Researcher: The starting design is a 115-residue nanobody against YbcJ, a ribosome-associated, S4-like RNA-binding protein from Mycoplasmatota.

Target: MNIEITGEDIKIGQLLKKLGHISTGGRASIFLENHVVKINGSRITTRSTKVKIGDIVWIDEQLIKIISKKE

Starting binder: QVQLQESGGGLVQAGGSLRLSCAVSGIIVRYAALYWYRQAPGKQRELVAIIIPSGNTEYADSAKGRFTISRDNTKNTVYLQMDNLKPEDTAVYYCNADKGGVSYWGQGTQVTVSS

Predicted structure:
Amino acid sequence: MNIEITGEDIKIGQLLKKLGHISTGGRASIFLENHVVKINGSRITTRSTKVKIGDIVWIDEQLIKIISKKE
Amino acid sequence: QVQLQESGGGLVQAGGSLRLSCAVSGIIVRYAALYWYRQAPGKQRELVAIIIPSGNTEYADSAKGRFTISRDNTKNTVYLQMDNLKPEDTAVYYCNADKGGVSYWGQGTQVTVSS
Repeated sequence: MNIEITGEDIKIGQLLKKLGHISTGGRASIFLENHVVKINGSRITTRSTKVKIGDIVWIDEQLIKIISKKE
Repeated sequence: QVQLQESGGGLVQAGGSLRLSCAVSGIIVRYAALYWYRQAPGKQRELVAIIIPSGNTEYADSAKGRFTISRDNTKNTVYLQMDNLKPEDTAVYYCNADKGGVSYWGQGTQVTVSS
């Protein structure tokens, strides 16, 4: 599934909120502790980790490709 | 107990094709996330392709449209079909799987694409 972002990157906590996995950014750390989230195959646990255009994010059963909204 | 063994690498001319195989034991590929990575000399290892248990796949931009990840659940084997190869595809290709929070890697197979 493709997810469009504005700019060059988005923080993983903001992406989780955009995807509806969390209702507020403050819950991002709890989500990352209880779920395996990977960016380009590397697990991350810090809510401020940046996700860039072209990155592949895996969250549970979802594979996500980050693309530019300017398209 | 988990073992991954890549094969199918070699020397190929630009524009050519190769099919990499990853024989897996200790993990049932149908229920696992399986990855292909590559690492060129002097560069960081990069994700090339992933297949997840549902069968959904994703590819790095450099591979999309040219490479296809697949699996054969009967043979417990994962494949990477590489078409229209370019010199910049030259790298060691690694198969990777996750089980129980632990990442398992094969030894890698060399792919060399000559111009």

How does it sit on the target?

Modeller: It has no reliable placement. Structures and the effects of each swap alike are inferred from computer predictions, not measured. Numbering runs sequentially along each chain and follows no antibody scheme.

Researcher: Does the first trial, I50H in CDR2, hurt binding?

Modeller: Yes, it is predicted to hurt. A polar ring replaces a branched hydrocarbon, but neither version settles on the target, so contacts cannot explain the loss.

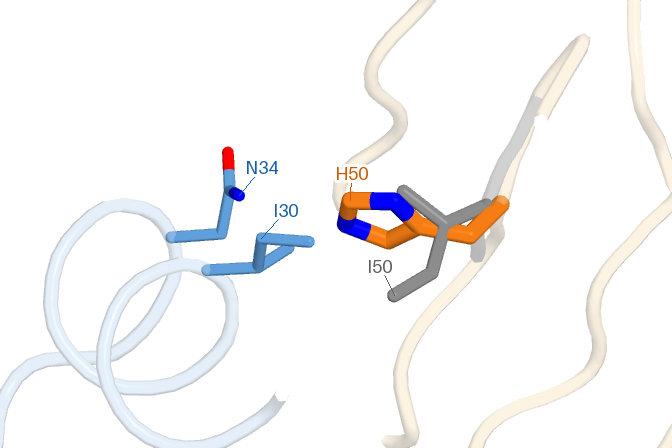
I50H near target I30 and N34, with the old binder overlaid on the new pose, the old side chain gray, the new one orange and target residues blue. Each close-up shows one of several predicted models, with close polar atoms joined by dashes; some don't hold up in repeat predictions, and the text doesn't count them.

Researcher: Would I52M, also in CDR2, help or hurt the interaction?

Modeller: Hurt, in the prediction. Methionine is still hydrophobic but longer and more flexible. The placement stays uncertain, and so does the cause.

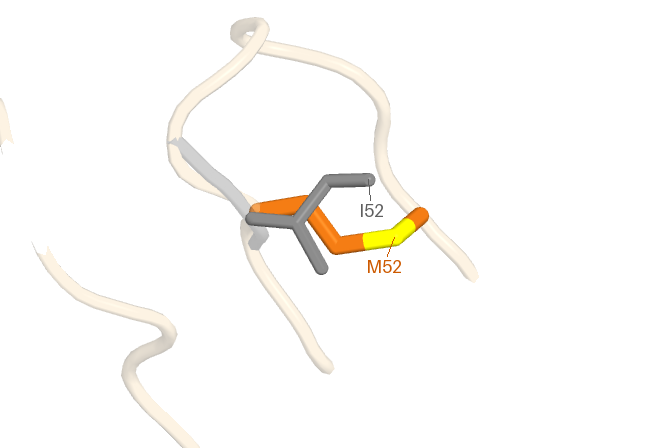
I52M, with the old binder overlaid on the new pose and no target residue near enough to draw.

Researcher: Which direction does binding move with I50M?

Modeller: Downward, as modelled. Like histidine, this nonpolar replacement falls short of isoleucine, with no trustworthy contacts to say why.

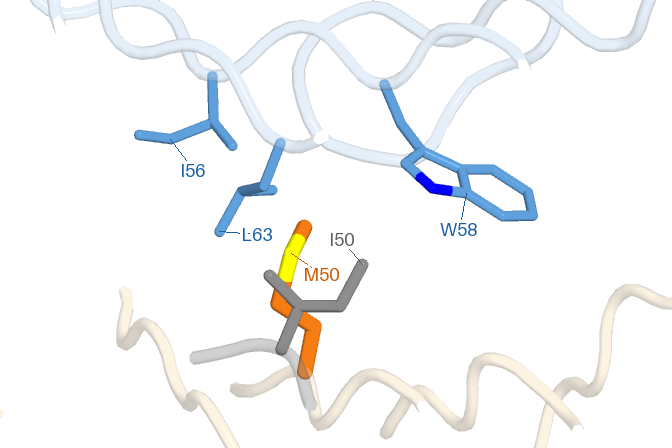
I50M with target I56, W58 and L63.

Researcher: Does Y35R in CDR1 make the binder stickier?

Modeller: No, it is predicted to be less sticky. An aromatic ring gives way to a long, positive side chain, and the binder still finds no clear seat. The starting design remains the best design so far.

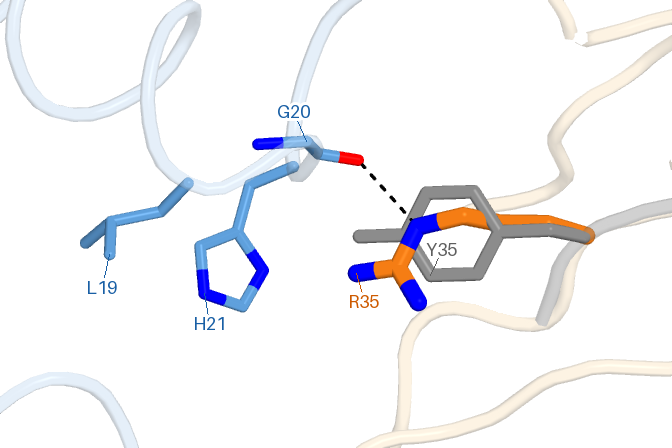
Y35R near target L19, G20 and H21, with the old binder overlaid on the new pose.

Researcher: Does D98E in CDR3 hurt binding?

Modeller: No, it is predicted to help. The binder now takes a definite position, with its E98 forming a salt bridge to target K38. Glutamate keeps aspartate's charge and adds one methylene, which probably supplies the reach. D98E is carried forward.

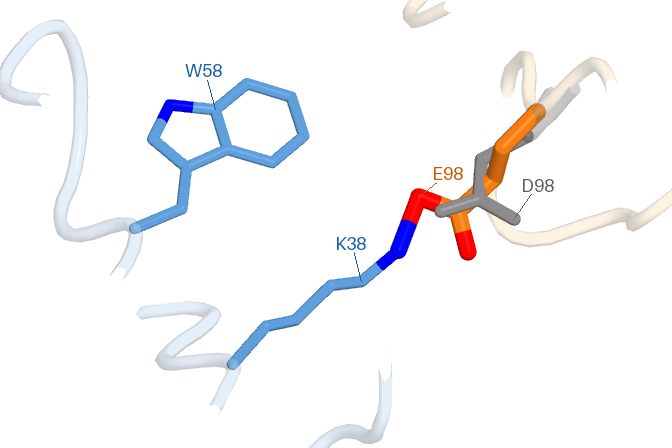
D98E with target K38 and W58.

Researcher: Would P53V in CDR2 help or hurt that design?

Modeller: Hurt badly, by the prediction. Binder P53 rests against target W58, and with valine the defined pose is lost. Proline restricts the backbone, so it may both shape the loop and offer a surface to the tryptophan.

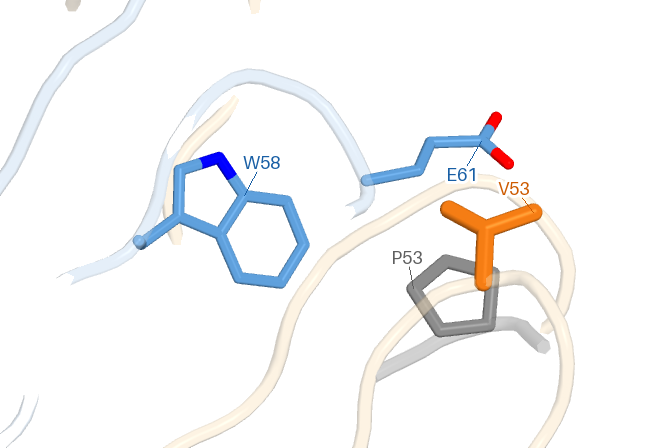
P53V with target W58 and E61.

Researcher: Which way does binding move with N56Y in the same loop?

Modeller: Sharply downward, as computed. Binder N56 only grazes target E61 and L63, yet tyrosine leaves the placement uncertain. There may be too little room for a large ring.

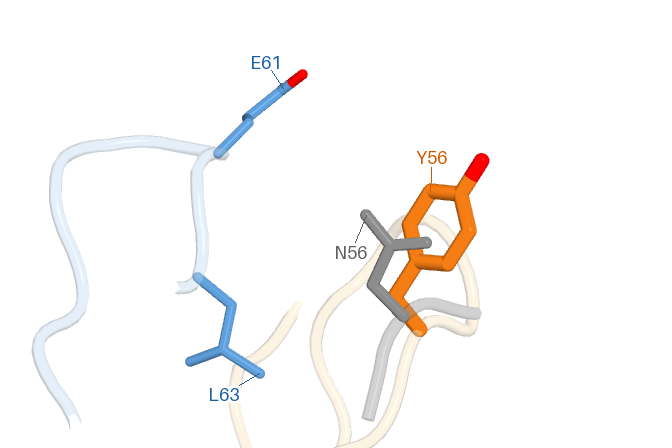
N56Y with target E61 and L63.

Researcher: Does S54P make the binder stickier?

Modeller: No, less sticky in the model. Binder S54, in CDR2, lightly brushes target E61, and the proline version has no dependable pose. Losing a hydroxyl and a backbone NH while stiffening the turn could distort the loop.

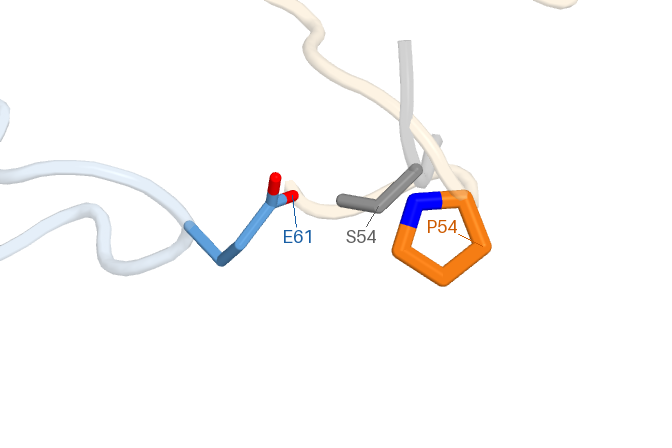
S54P with target E61.

Researcher: Does I52N hurt binding?

Modeller: Yes, predicted binding falls steeply. Binder I52 lies against target W58 and L63, whereas the asparagine version cannot be placed reliably. A polar amide is probably a poor partner for those hydrophobic side chains.

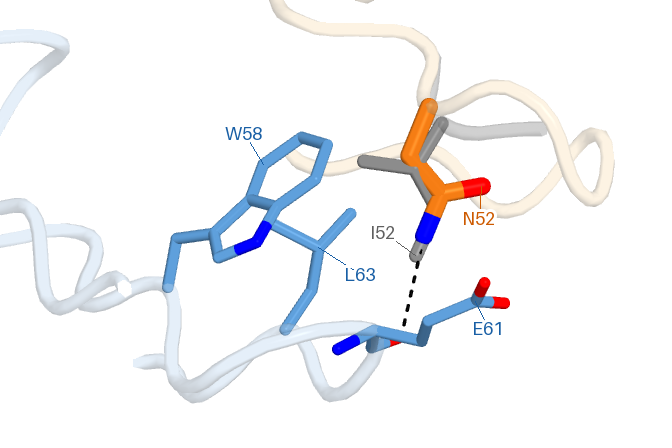
I52N with target W58, E61 and L63.

Researcher: Would I52V help or hurt?

Modeller: It is expected to hurt greatly. Valine stays branched and nonpolar, yet the pose against target W58 and L63 becomes uncertain again. That suggests isoleucine's extra carbon matters too. The best design so far still carries only D98E.

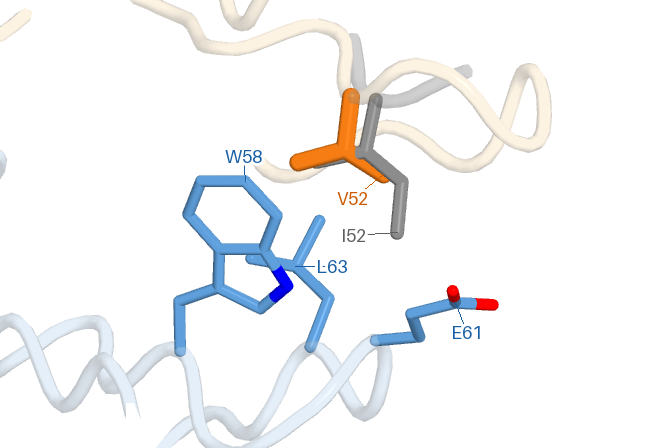
I52V with target W58, E61 and L63.

Researcher: Which direction does binding take with Y35K?

Modeller: Far downward, in the prediction. Binder Y35 hydrogen-bonds to target K38 and leans on target G41, while lysine yields no settled arrangement. A positive charge so near K38 may be repelled.

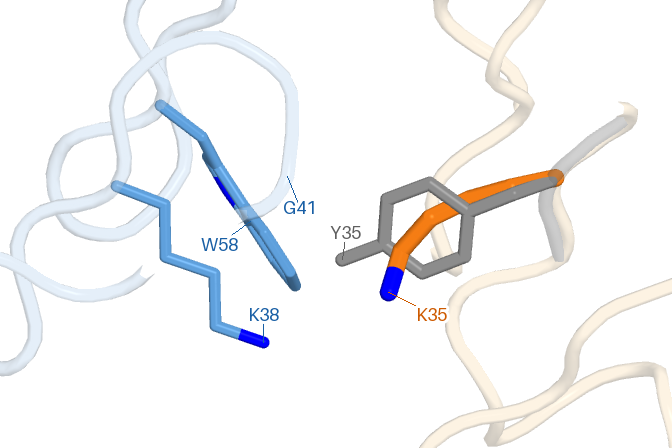
Y35K overlaid on the earlier design's pose, with target K38, G41 and W58.

Researcher: Does T57Y in CDR2 make the binder stickier?

Modeller: Yes, stickier as modelled. Tyrosine is much larger than threonine, but both merely skim target L63, so the contacts do not explain the gain. T57Y joins D98E.

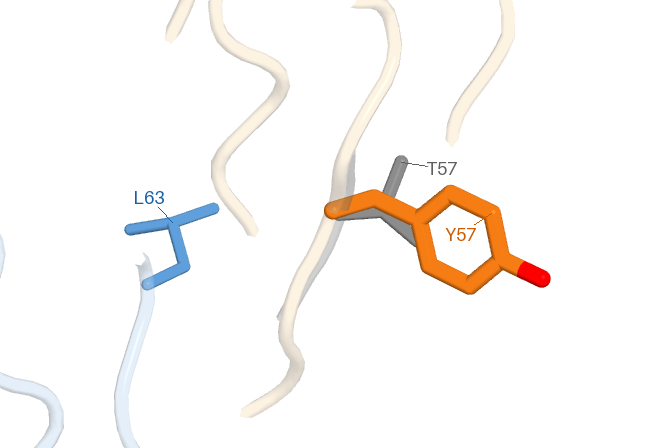
T57Y with target L63.

Researcher: Does Y59W, further along CDR2, hurt binding?

Modeller: Yes, the predicted loss is large. Binder Y59 makes a backbone hydrogen bond to target K65, and with tryptophan the pose is no longer dependable. The bulkier ring might shift the backbone out of line.

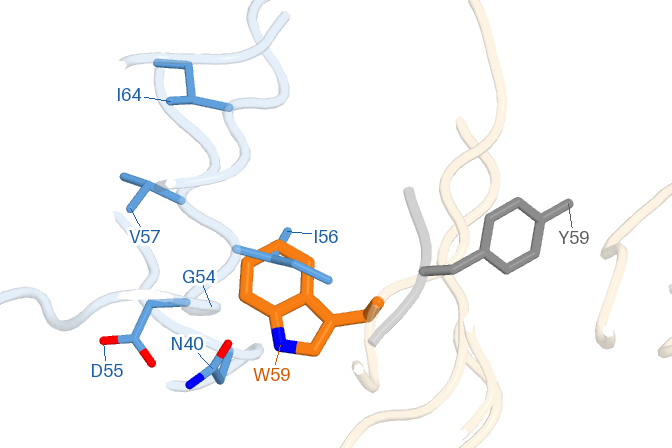
Y59W overlaid on the earlier design's pose, with target N40, G54, D55, I56, V57 and I64.

Researcher: Would N56S help or hurt the interaction?

Modeller: Help, as computed. Asparagine brushes target E61 and L63, and serine keeps only the light touch on L63. Taken with the tyrosine result, this suggests that a small side chain fits more easily. The best design so far becomes N56S+T57Y+D98E.

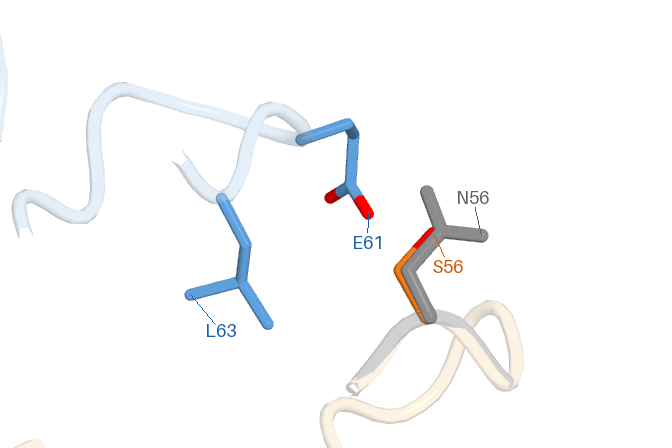
N56S with target E61 and L63.

Researcher: Which way does binding move with I50V?

Modeller: Steeply downward, in the model. Valine sits against target L63 as isoleucine does, and binder Y35 even gains contact with target W58, so the contacts alone do not account for the drop. The shorter side chain may fill the space less well. Isoleucine stays.

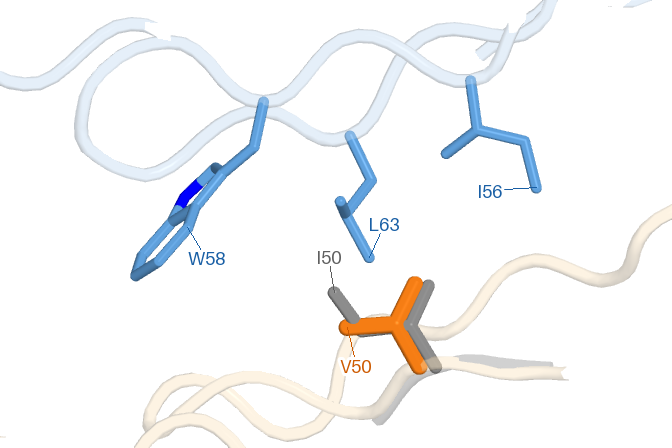
I50V with target I56, W58 and L63.

Researcher: Does Y35Q make the binder stickier?

Modeller: Yes, it is predicted to be stickier. Tyrosine's hydrogen bond to target K38 goes, and glutamine only grazes target W58. Elsewhere, though, binder Y37 now meets target G41, and binder I50 and E98 both settle against W58. A slimmer, uncharged side chain may let its neighbours close in without putting a positive charge near K38, as lysine or arginine would. Y35Q is kept.

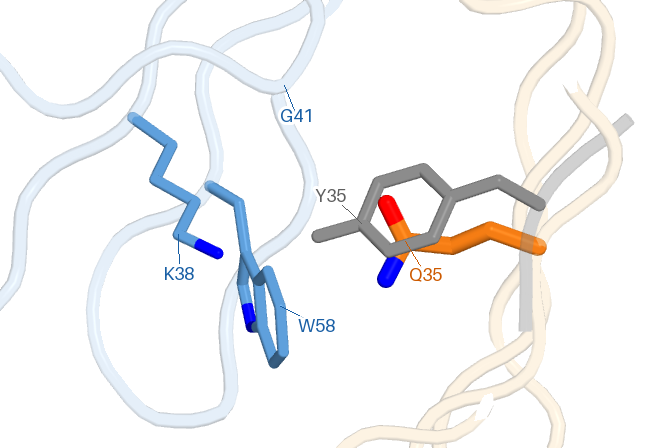
Y35Q with target K38, G41 and W58.

Researcher: On this updated design, does I52V hurt binding?

Modeller: Yes, predicted binding suffers heavily. Binder I52 presses against target W58, E61 and L63, while valine reaches only L63. The binder keeps a pose this time, and the lost contacts support the idea that valine is too short.

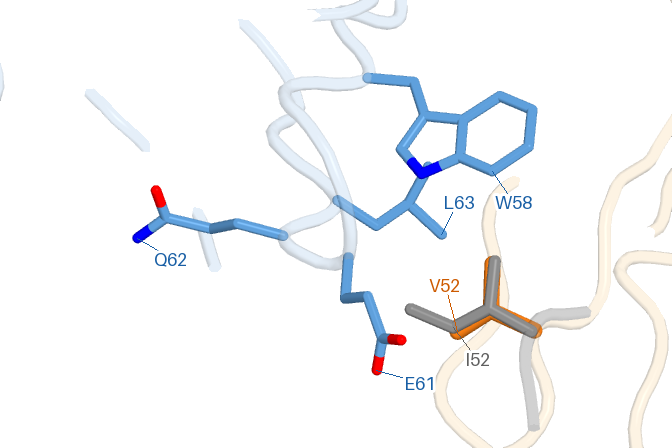
I52V with target W58, E61, Q62 and L63.

Researcher: Which design is best overall?

Modeller: Y35Q+N56S+T57Y+D98E, which is predicted to bind far better than the start and has a confidently modelled interface.

Its sequence is: QVQLQESGGGLVQAGGSLRLSCAVSGIIVRYAALQWYRQAPGKQRELVAIIIPSGSYEYADSAKGRFTISRDNTKNTVYLQMDNLKPEDTAVYYCNAEKGGVSYWGQGTQVTVSS

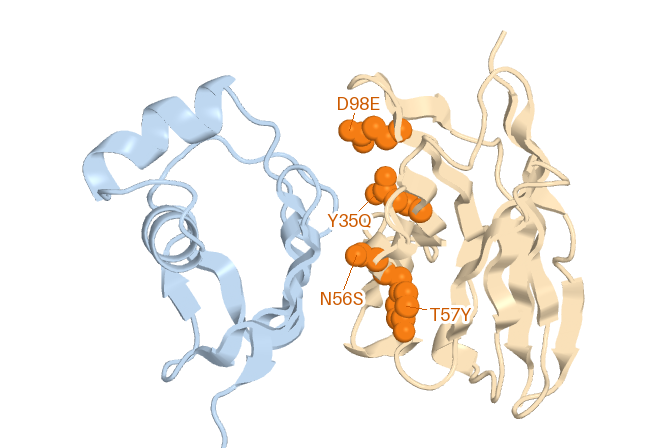
The whole final complex, with the target pale blue, the binder pale orange and the side chains that differ from the start as orange spheres.

Researcher: What does this target want from a binder?

Modeller: The predictions favor close hydrophobic cover over target W58 and L63. Binder I50 and I52 touch both, and isoleucine beats every replacement tried at either position. Binder A33 adds to the cover on W58. The framework extends the surface, with binder Y37 on target G41 and binder L47 on target N40 and I56.

Around that patch, they favor acidic partners for two target lysines. Binder E98 pairs with K38, where glutamate does better than aspartate, and binder D61 pairs with K65. Target K65 also takes the backbone hydrogen bond from binder Y59 and, along with target I56 and L63, lies against binder E58. Binder K64 puts a like charge near K65, a possible liability that no trial tests.

Among the lighter contacts, the predictions favor neutral glutamine at binder position 35, small serine at 56 and tyrosine at 57. They argue against a positive charge at 35, shorter, polar or more flexible side chains at 50 and 52, a large ring at 56, tryptophan at 59, proline at 54, and trading the proline at 53 for valine.